# Meeting D35: a nanobody against the ribosomal protein uL22

D35 is the residue to notice first on this stretch of the target. It is an acidic side chain in a loop (G33, M34, D35), next to helices that show mostly greasy side chains: M30, F37, F45 and M46, with T38, N41 and T42 among them. R26 adds a positive charge at one edge, and K77 and I80 lie across from the loop.

The target is the large ribosomal subunit protein uL22 from a candidate division TA06 bacterium, possibly only one domain of it. The binder is a nanobody. Its residues are numbered straight along the chain, not by an antibody scheme.

Every structure here is modelled, and every effect on binding is a computer model's judgement of the interface; nothing has been measured.

Target sequence: MVTMSEKRTAKAMTKNAKLSAKKGKRIASMIRGMDAFTAINTLKFMKNAGSEYIRKTIESAVSNLSNLNDGHETDLKNVIVKDLIVQQGPTIKRLRPGPMGRASIIRKRKGHIKVTVEEIIEGG

Starting binder sequence: QVQLQESGGGLVQPGGSLRLSCAASGTDSKLKNNGWYRQAPGKERELVASILSEEFTPYAESVEGRFTISRDNVKNTLYLQMNSLKPEDTAMYYCRDFKYNSWGQGTQVTVSS

Here is the predicted structure of the unmutated complex.
């Protein structure tokens, strides 16, 4: 059943995160829908760089939500990760010095992380 | 909606083991993404373990290697196997369903000699 409660949302984005889109999308599907407190802690427990970027993006979205609430502290347990999207970003090319004076092109895959958080109103 | 009921807590000596259970019931009792939390007296509730899939079960550093979260999808029951228990593990333990933001009533775990 859809509730008619009032909800506030905020967004944040991290561009060019050092995170493959495939891995990021799997993490996103598992985190989407969690409260922000659990999501942030779960991502910390994963102990990898990709989850770190997602965690920081969620924290940024929560900070933006606090700014909408006139700077008042937002209880992470009352905030839900409404949407979490990871998209493939540009491939960054770098020259890698090789043995015997040769160079090769290294492709650094990046991802974009987009987070929408929503304040939960008690009672539902 | 889902209703959760924890069981399996009790008094145990250091180094002992307990297995907590969290039975799900209600109109949509199918468990998907769940977690175990604990709250020691005078402290804030903290996340202990999450289960996001059968292959993806992150743990807090303080319990990693000692605790195992699992789920029985046929019985709609979440478990927390707690081994090598320490006095620091003394707390009220709660299960939670992330889809419905539902909590159980908690089960007390006390680790003392």

In the starting model, the binder's R96 (CDR3) forms a salt bridge with target D35 and hydrogen-bonds to T38. F98 (CDR3) packs on M34 and T38. In CDR2, L52 lies against M30, M34 and T42, F56 against M30 and M46, and P58 against F45 and M46, while S50 hydrogen-bonds to T42 and E55 pairs with R26. Framework residues Y37 and L47 cover F37, T38, N41 and F45.

Each step below tests one or two swaps on the parent, meaning the best design so far. Try answering before reading on.

## L52M

Tell me whether the L52M variant gains or loses affinity for the target.

Prediction: It loses affinity. L52 sits in CDR2 against target M30, M34 and T42. With methionine there the model finds no placement it trusts, so the new contacts can't be read. Methionine is also apolar, so polarity doesn't explain the loss; a poorer fit of the longer, unbranched chain may. The parent is unchanged.

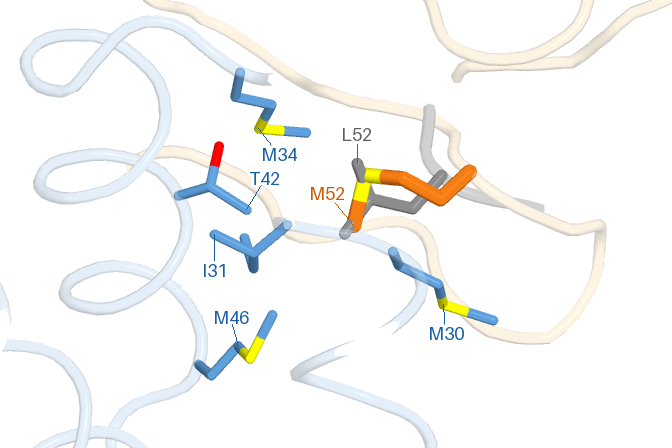
Close-up of L52M, with the old side chain gray, the new one orange and target residues M30, I31, M34, T42 and M46 blue. These views use one predicted model apiece and draw its polar contacts as dashes; the text goes by what most predictions agree on, which may be fewer bonds.

## E55L + R96F

If you can, please tell me: with the E55L + R96F variant, does the binder become less sticky toward the target?

Prediction: Yes, less sticky. In the parent, E55 pairs with target R26, and R96 pairs with D35 and hydrogen-bonds to T38. Leucine and phenylalanine carry no charge, so neither salt bridge can form, which probably hurts. The model gives no dependable pose, and the two swaps can't be separated. The parent stays.

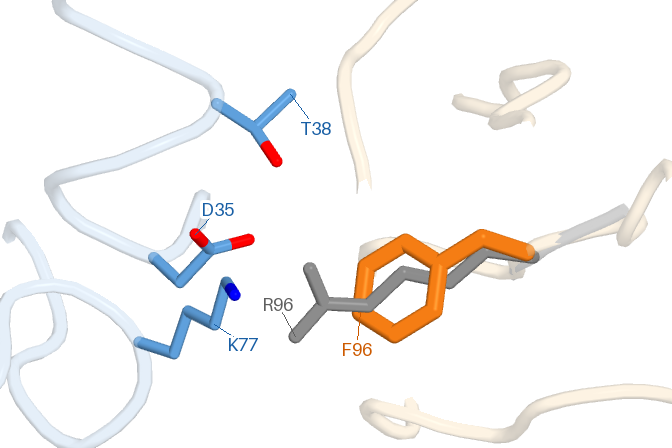
Close-up of R96F, laid onto the earlier design's pose, with target residues D35, T38 and K77.

## L52A + Y59H

Does the L52A + Y59H variant bind the target more tightly than the parent does?

Prediction: No, less tightly. L52 covers M30, M34 and T42, while Y59, also in CDR2, only grazes F45. Alanine is much smaller than leucine and likely leaves the methionines less covered. The pose is again uncertain, and histidine at 59 may contribute. The parent stays.

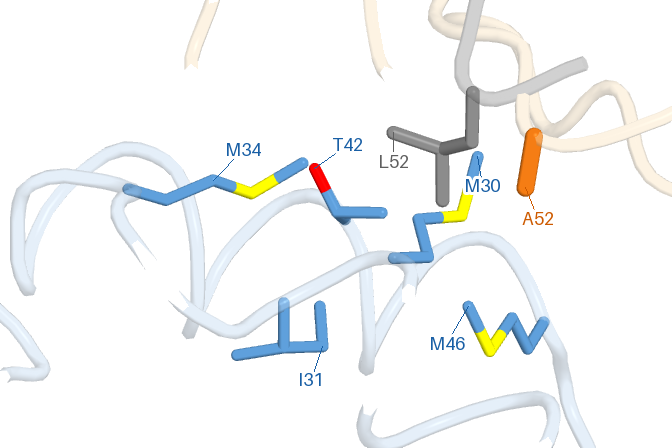
Close-up of L52A, with target residues M30, I31, M34, T42 and M46.

## N101H

Weaker or stronger: the binder with N101H?

Prediction: Stronger, by a large margin. N101, in CDR3, has no steady contact with the target. H101 packs on M34 and I80. The likely reason is that histidine's larger, flat ring can cover apolar side chains that asparagine leaves alone. Nearby, S50 now packs on T42, while L52 lets go of M34 and R96 loses its hydrogen bond to T38. N101H is carried forward in the new parent.

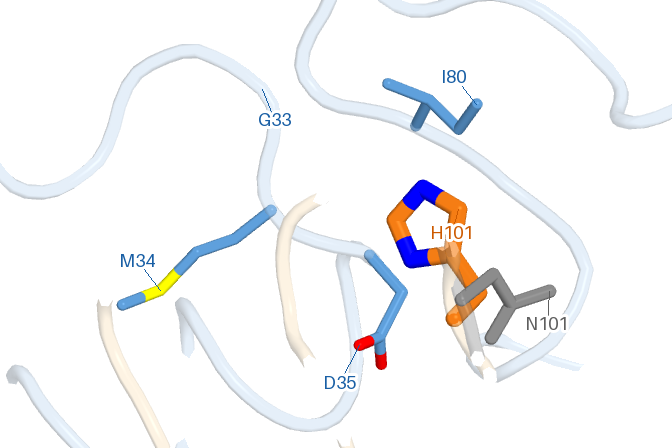
Close-up of N101H, with target residues G33, M34, D35 and I80.

## S53L + Y59F

Tell me whether the S53L + Y59F variant gains or loses affinity for the target.

Prediction: It loses affinity. S53, in CDR2, has only a marginal contact with M30, whereas L53 packs on both R26 and M30. F59 grazes F45 just as Y59 did. On contacts alone this looks like a gain, so they don't explain the result. The parent, with H101, stays.

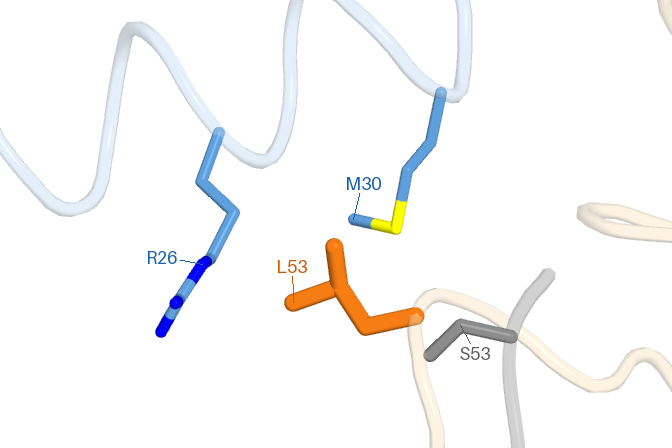
Close-up of S53L, with target residues R26 and M30.

## L52Y + R96Y

If you can, please tell me: with the L52Y + R96Y variant, does the binder become less sticky toward the target?

Prediction: Yes, much less sticky. The parent's L52 packs on M30 and T42, and its R96 holds D35 through a salt bridge. Tyrosine is bulkier than leucine and, unlike arginine, has no positive charge to offer D35; either change could be costly. No reliable pose emerges, so the blame can't be divided. The parent stays.

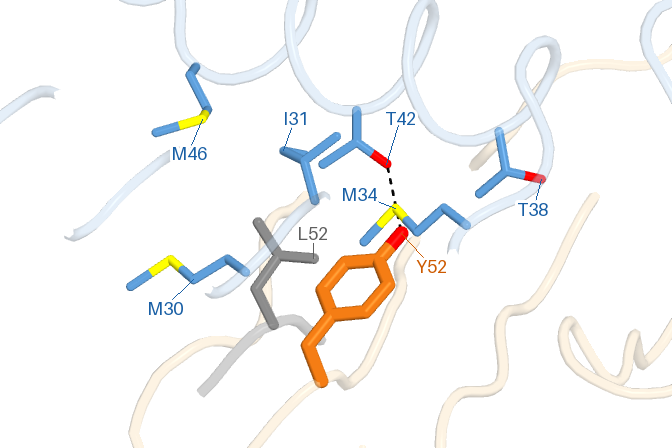
Close-up of L52Y, with target residues M30, I31, M34, T38, T42 and M46.

## F56P

Does the F56P variant bind the target more tightly than the parent does?

Prediction: No, less tightly. F56, in CDR2, packs on target R26 and M30; P56 makes no steady contact. S50 and L52 also stop packing on T42. Proline is smaller than phenylalanine and has no aromatic ring, so it probably can't cover the same surface. The parent stays.

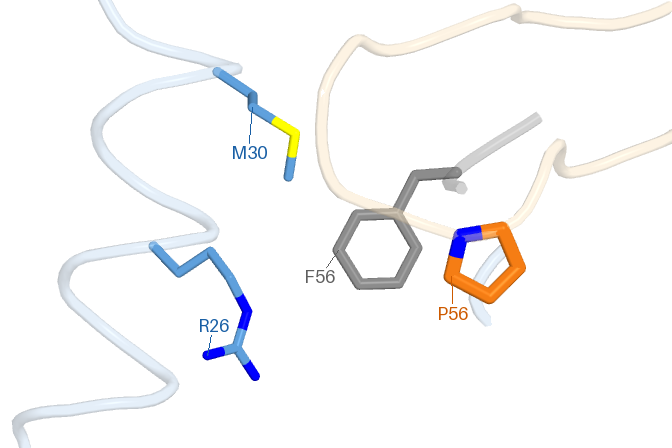
Close-up of F56P, with target residues R26 and M30.

## H101R

Weaker or stronger: the binder with H101R?

Prediction: Neither, or close to it. H101 packs on M34 and I80. R101 gives up M34, keeps I80, adds I120 and hydrogen-bonds to the backbone of G33. Arginine's long chain seems to trade one set of contacts for another of similar worth. The parent keeps histidine.

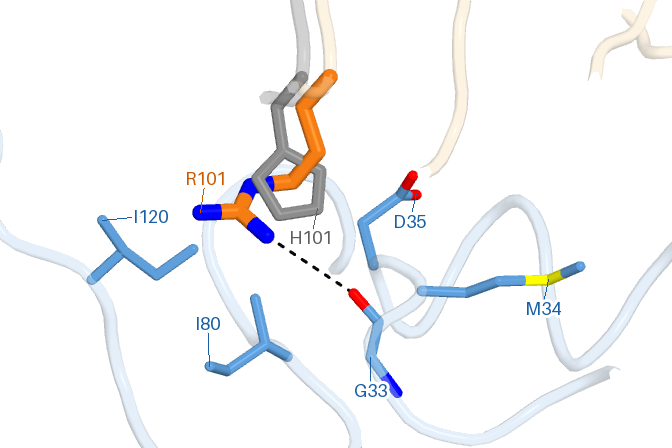
Close-up of H101R, with target residues G33, M34, D35, I80 and I120.

## S53Y + F56W

Tell me whether the S53Y + F56W variant gains or loses affinity for the target.

Prediction: Neither; affinity is about unchanged. W56 keeps the contacts F56 makes with R26 and M30 and extends to I27 and M46, as its larger aromatic surface would allow. Y53 has no steady contact, where S53 barely had one. The wider packing brings no predicted benefit, and the contacts don't say why. The parent stays.

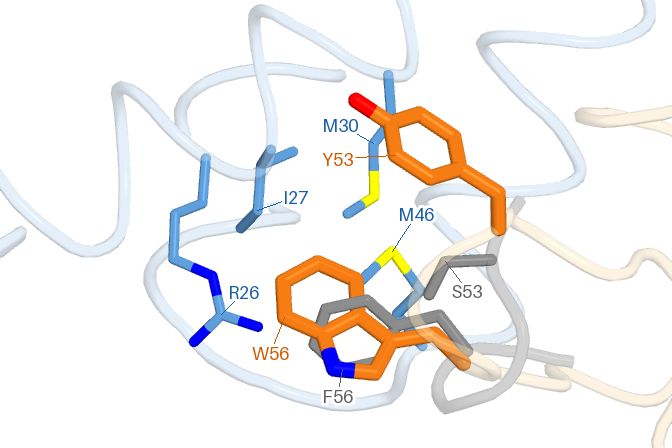
Close-up of S53Y and F56W, with target residues R26, I27, M30 and M46.

## E55D + H101R

If you can, please tell me: with the E55D + H101R variant, does the binder become less sticky toward the target?

Prediction: No, about equally sticky. D55 only skims R26, where E55 forms a salt bridge; aspartate has the same charge on a shorter side chain, which may explain the lost reach. R101 packs on I80 but not M34, and S50 no longer packs on T42. Since H101R alone is also about neutral, the E55 salt bridge may matter little here. The parent stays.

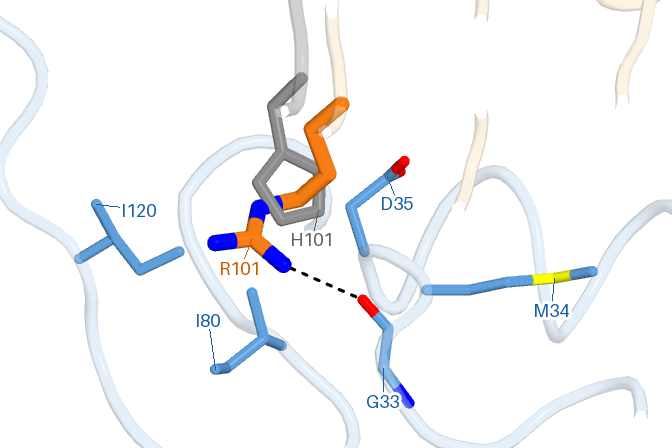
Close-up of H101R in the E55D + H101R variant, with target residues G33, M34, D35, I80 and I120.

## S50K + E55F

Does the S50K + E55F variant bind the target more tightly than the parent does?

Prediction: No, far less tightly. S50, in CDR2, hydrogen-bonds to and packs on T42, and E55 pairs with R26. Lysine is long and charged where a small side chain sits, so crowding at 50 is a plausible cause. Phenylalanine also removes the charge at 55, and the pose is too uncertain to tell the two apart. The parent stays.

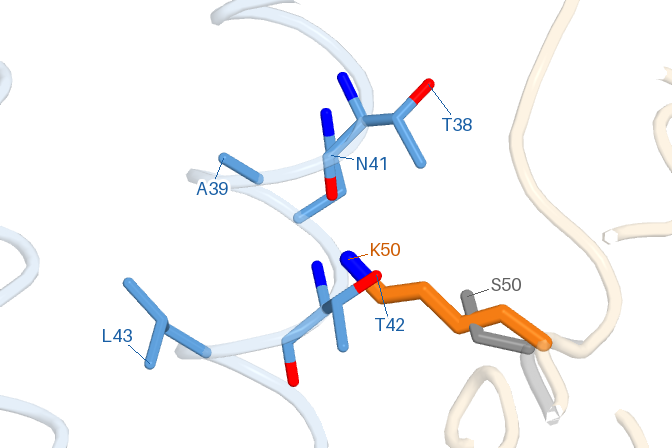
Close-up of S50K, laid onto the earlier design's pose, with target residues T38, A39, N41, T42 and L43.

## S50T + Y59F

Weaker or stronger: the binder with S50T + Y59F?

Prediction: Stronger. T50 keeps both the hydrogen bond to T42 and the packing on it, and F59 skims F45 as Y59 did. Threonine keeps serine's hydroxyl and adds a methyl group, which may fill the spot a little better, but the listed contacts hardly change and the swaps aren't separated. Both join H101 in the new parent.

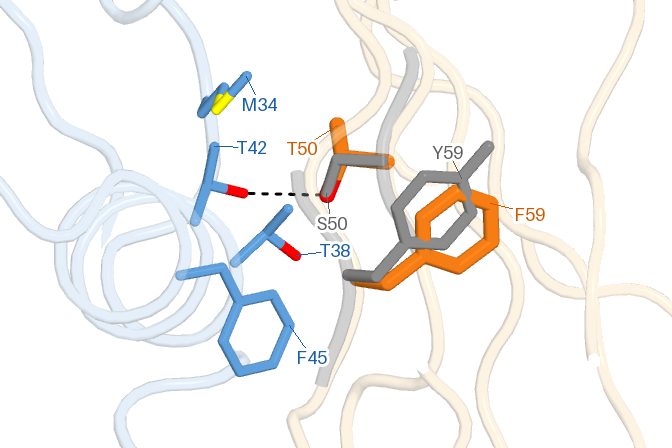
Close-up of S50T and Y59F, with target residues M34, T38, T42 and F45.

## P58T

Tell me whether the P58T variant gains or loses affinity for the target.

Prediction: It loses affinity. P58, at the end of CDR2, packs on T42 and F45; T58 keeps only F45. Around it, T50 loses its hydrogen bond to T42, and L52 shifts from T42 to M34. Threonine brings a polar group to a spot where proline is purely apolar, which may weaken the packing. The parent stays.

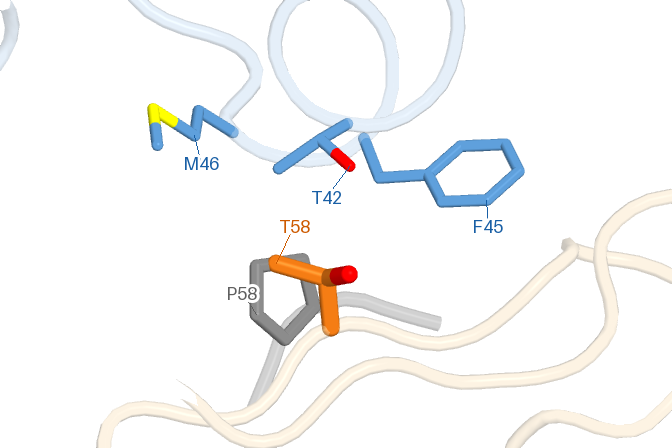
Close-up of P58T, with target residues T42, F45 and M46.

## T50E + L52V

If you can, please tell me: with the T50E + L52V variant, does the binder become less sticky toward the target?

Prediction: Yes, much less sticky. E50 still hydrogen-bonds to T42 and packs on it, but V52 keeps M30 and loses T42, perhaps because valine is shorter than leucine. Framework contacts go too: Y37 and L47 no longer pack on T38, nor R45 on K77. Which swap does the damage is unresolved. The parent stays.

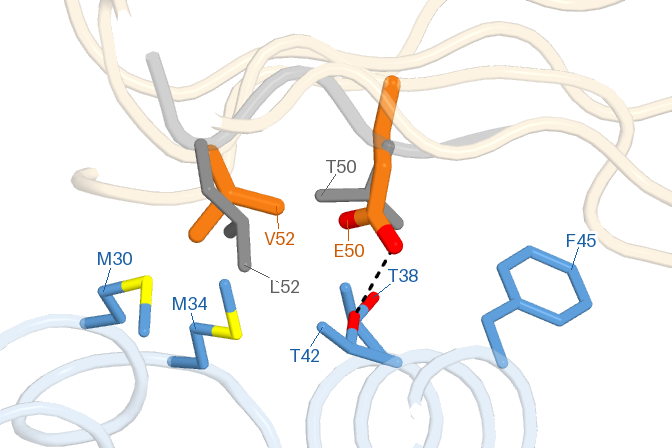
Close-up of T50E and L52V, with target residues M30, M34, T38, T42 and F45.

## R96P

Does the R96P variant bind the target more tightly than the parent does?

Prediction: No, far less tightly. The parent's R96 packs on D35, forms a salt bridge with it and hydrogen-bonds to the backbone of K77. P96 has no steady contact. F98 moves onto D35, and H101 leaves I80 for N78, but these don't make up for the loss. Proline has no charge with which to answer D35, the likely reason. The parent stays.

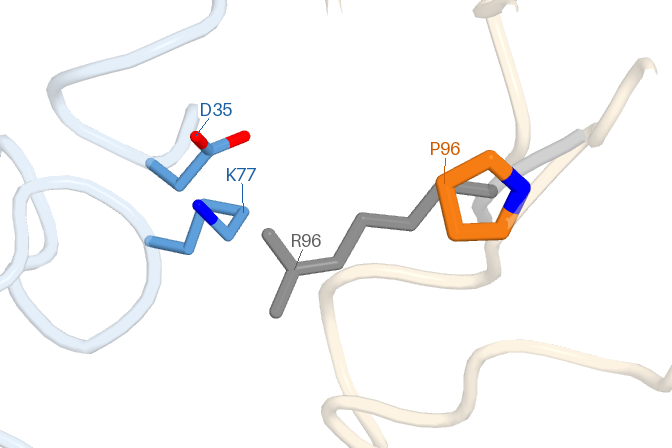
Close-up of R96P, with target residues D35 and K77.

## N33H + P58F

Weaker or stronger: the binder with N33H + P58F?

Prediction: Weaker, by a large margin. F58 holds T42 and F45 and adds M46, yet T50 loses its hydrogen bond to T42, L52 moves from T42 to M34, and R45 leaves K77. H33, in CDR1, loses the slight touch N33 has on M30. Phenylalanine's bulk may push neighbours out of place, though histidine could share the blame. The parent stays.

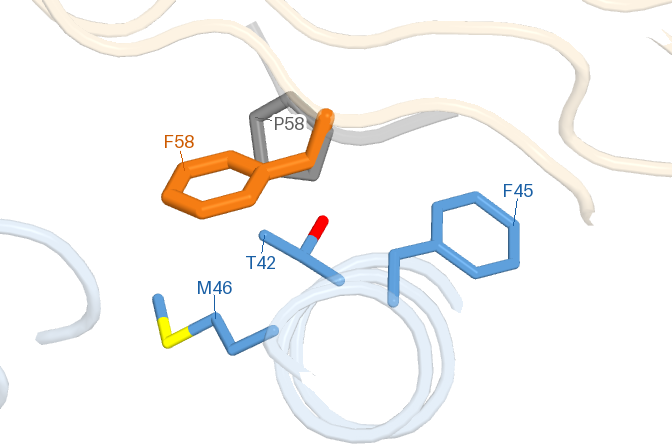
Close-up of P58F, with target residues T42, F45 and M46.

## R96T

Tell me whether the R96T variant gains or loses affinity for the target.

Prediction: It loses affinity, and a great deal of it. T96 makes no steady contact, so the salt bridge to D35 and the hydrogen bond to K77's backbone both vanish. Y37 also stops packing on T38, and T50 loses its hydrogen bond to T42; H101 gains one to G33's backbone. Threonine is polar but short and uncharged, which seems not to be enough beside D35. The parent stays.

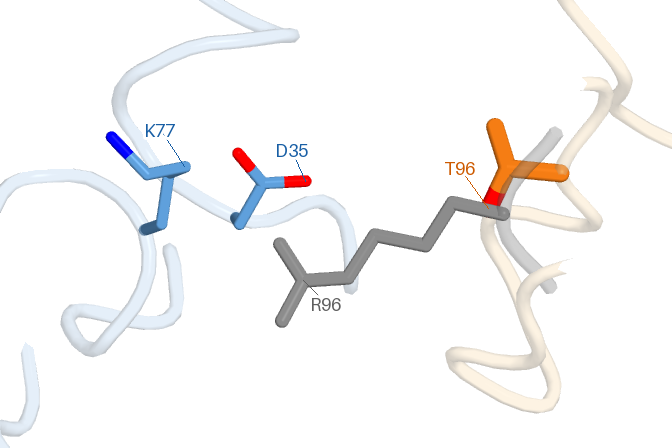
Close-up of R96T, with target residues D35 and K77.

## L52D + R96E

If you can, please tell me: with the L52D + R96E variant, does the binder become less sticky toward the target?

Prediction: Yes, far less sticky. Aspartate puts a charge where L52 packs on M30 and T42, and glutamate sets a negative charge where R96 meets the negative D35. Repulsion at 96 and a charge among apolar side chains at 52 are both likely costs. The pose can't be trusted, and the shares can't be split. The parent stays.

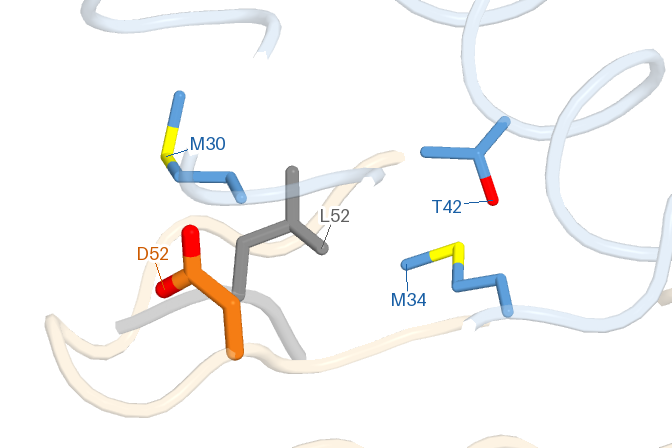
Close-up of L52D, laid onto the earlier design's pose, with target residues M30, M34 and T42.

## F56L + F98Q

Does the F56L + F98Q variant bind the target more tightly than the parent does?

Prediction: Yes, more tightly. F98, in CDR3, packs on M34 and T38. Q98 still packs on M34 and adds hydrogen bonds to D35, to its backbone and to T38. L56 keeps M30 but drops M46, and H101 gains a hydrogen bond to G33's backbone. Glutamine's polar end suits these polar partners in a way phenylalanine can't, a likely source of the gain, though the pair isn't separated. Both swaps are carried forward.

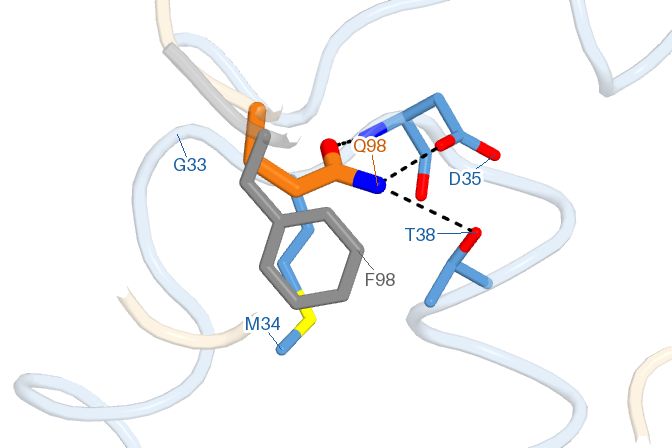
Close-up of F98Q, with target residues G33, M34, D35 and T38.

## The overall best

That last parent is the best design overall. It carries S50T, F56L, Y59F, F98Q and N101H, and is predicted to bind far better than the start.

Final binder sequence: QVQLQESGGGLVQPGGSLRLSCAASGTDSKLKNNGWYRQAPGKERELVATILSEELTPFAESVEGRFTISRDNVKNTLYLQMNSLKPEDTAMYYCRDQKYHSWGQGTQVTVSS

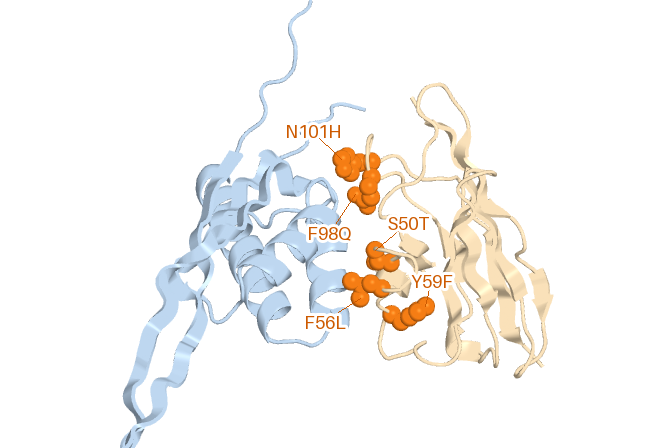
The whole final complex, with the target pale blue, the binder pale orange and the side chains that differ from the start (50, 56, 59, 98 and 101) as orange spheres.

## What this target wants from a binder

The predictions most clearly favor a positive side chain facing D35. R96 fills that role, and every replacement tried there loses. Proline and threonine do so alone and by a large margin; phenylalanine, tyrosine and glutamate do so alongside other swaps.

Facing M30 and T42, they favor leucine at 52. Methionine loses on its own; alanine, tyrosine, valine and aspartate lose in company. At 58, compact, apolar proline is preferred: threonine loses alone, and phenylalanine loses badly together with N33H.

Beside T42, position 50 seems to want a small side chain with a hydroxyl. Threonine appears in a winning pair, lysine and glutamate in losing ones, so this is suggestive only.

Near M34 and I80, position 101 should reach the target. Histidine is a large gain over asparagine, and arginine does about as well as histidine. At 98, glutamine's hydrogen bonds around D35 and T38 look useful, but that swap came with F56L. Position 56 needs a side chain that covers M30: phenylalanine, tryptophan and leucine all manage it, while proline doesn't and loses.

The charge pair with R26 looks less vital. Shortening E55 costs nothing visible, and the pair is absent from the final contacts. Position 59 barely meets the target, and Y59F appears in both a losing and a winning pair.

What to avoid, then, is removing or reversing the charge at 96, disturbing the snug apolar fit at 52 and 58, and assuming that more contact means better binding: leucine at 53 and tryptophan at 56 both add packing in variants with no predicted gain.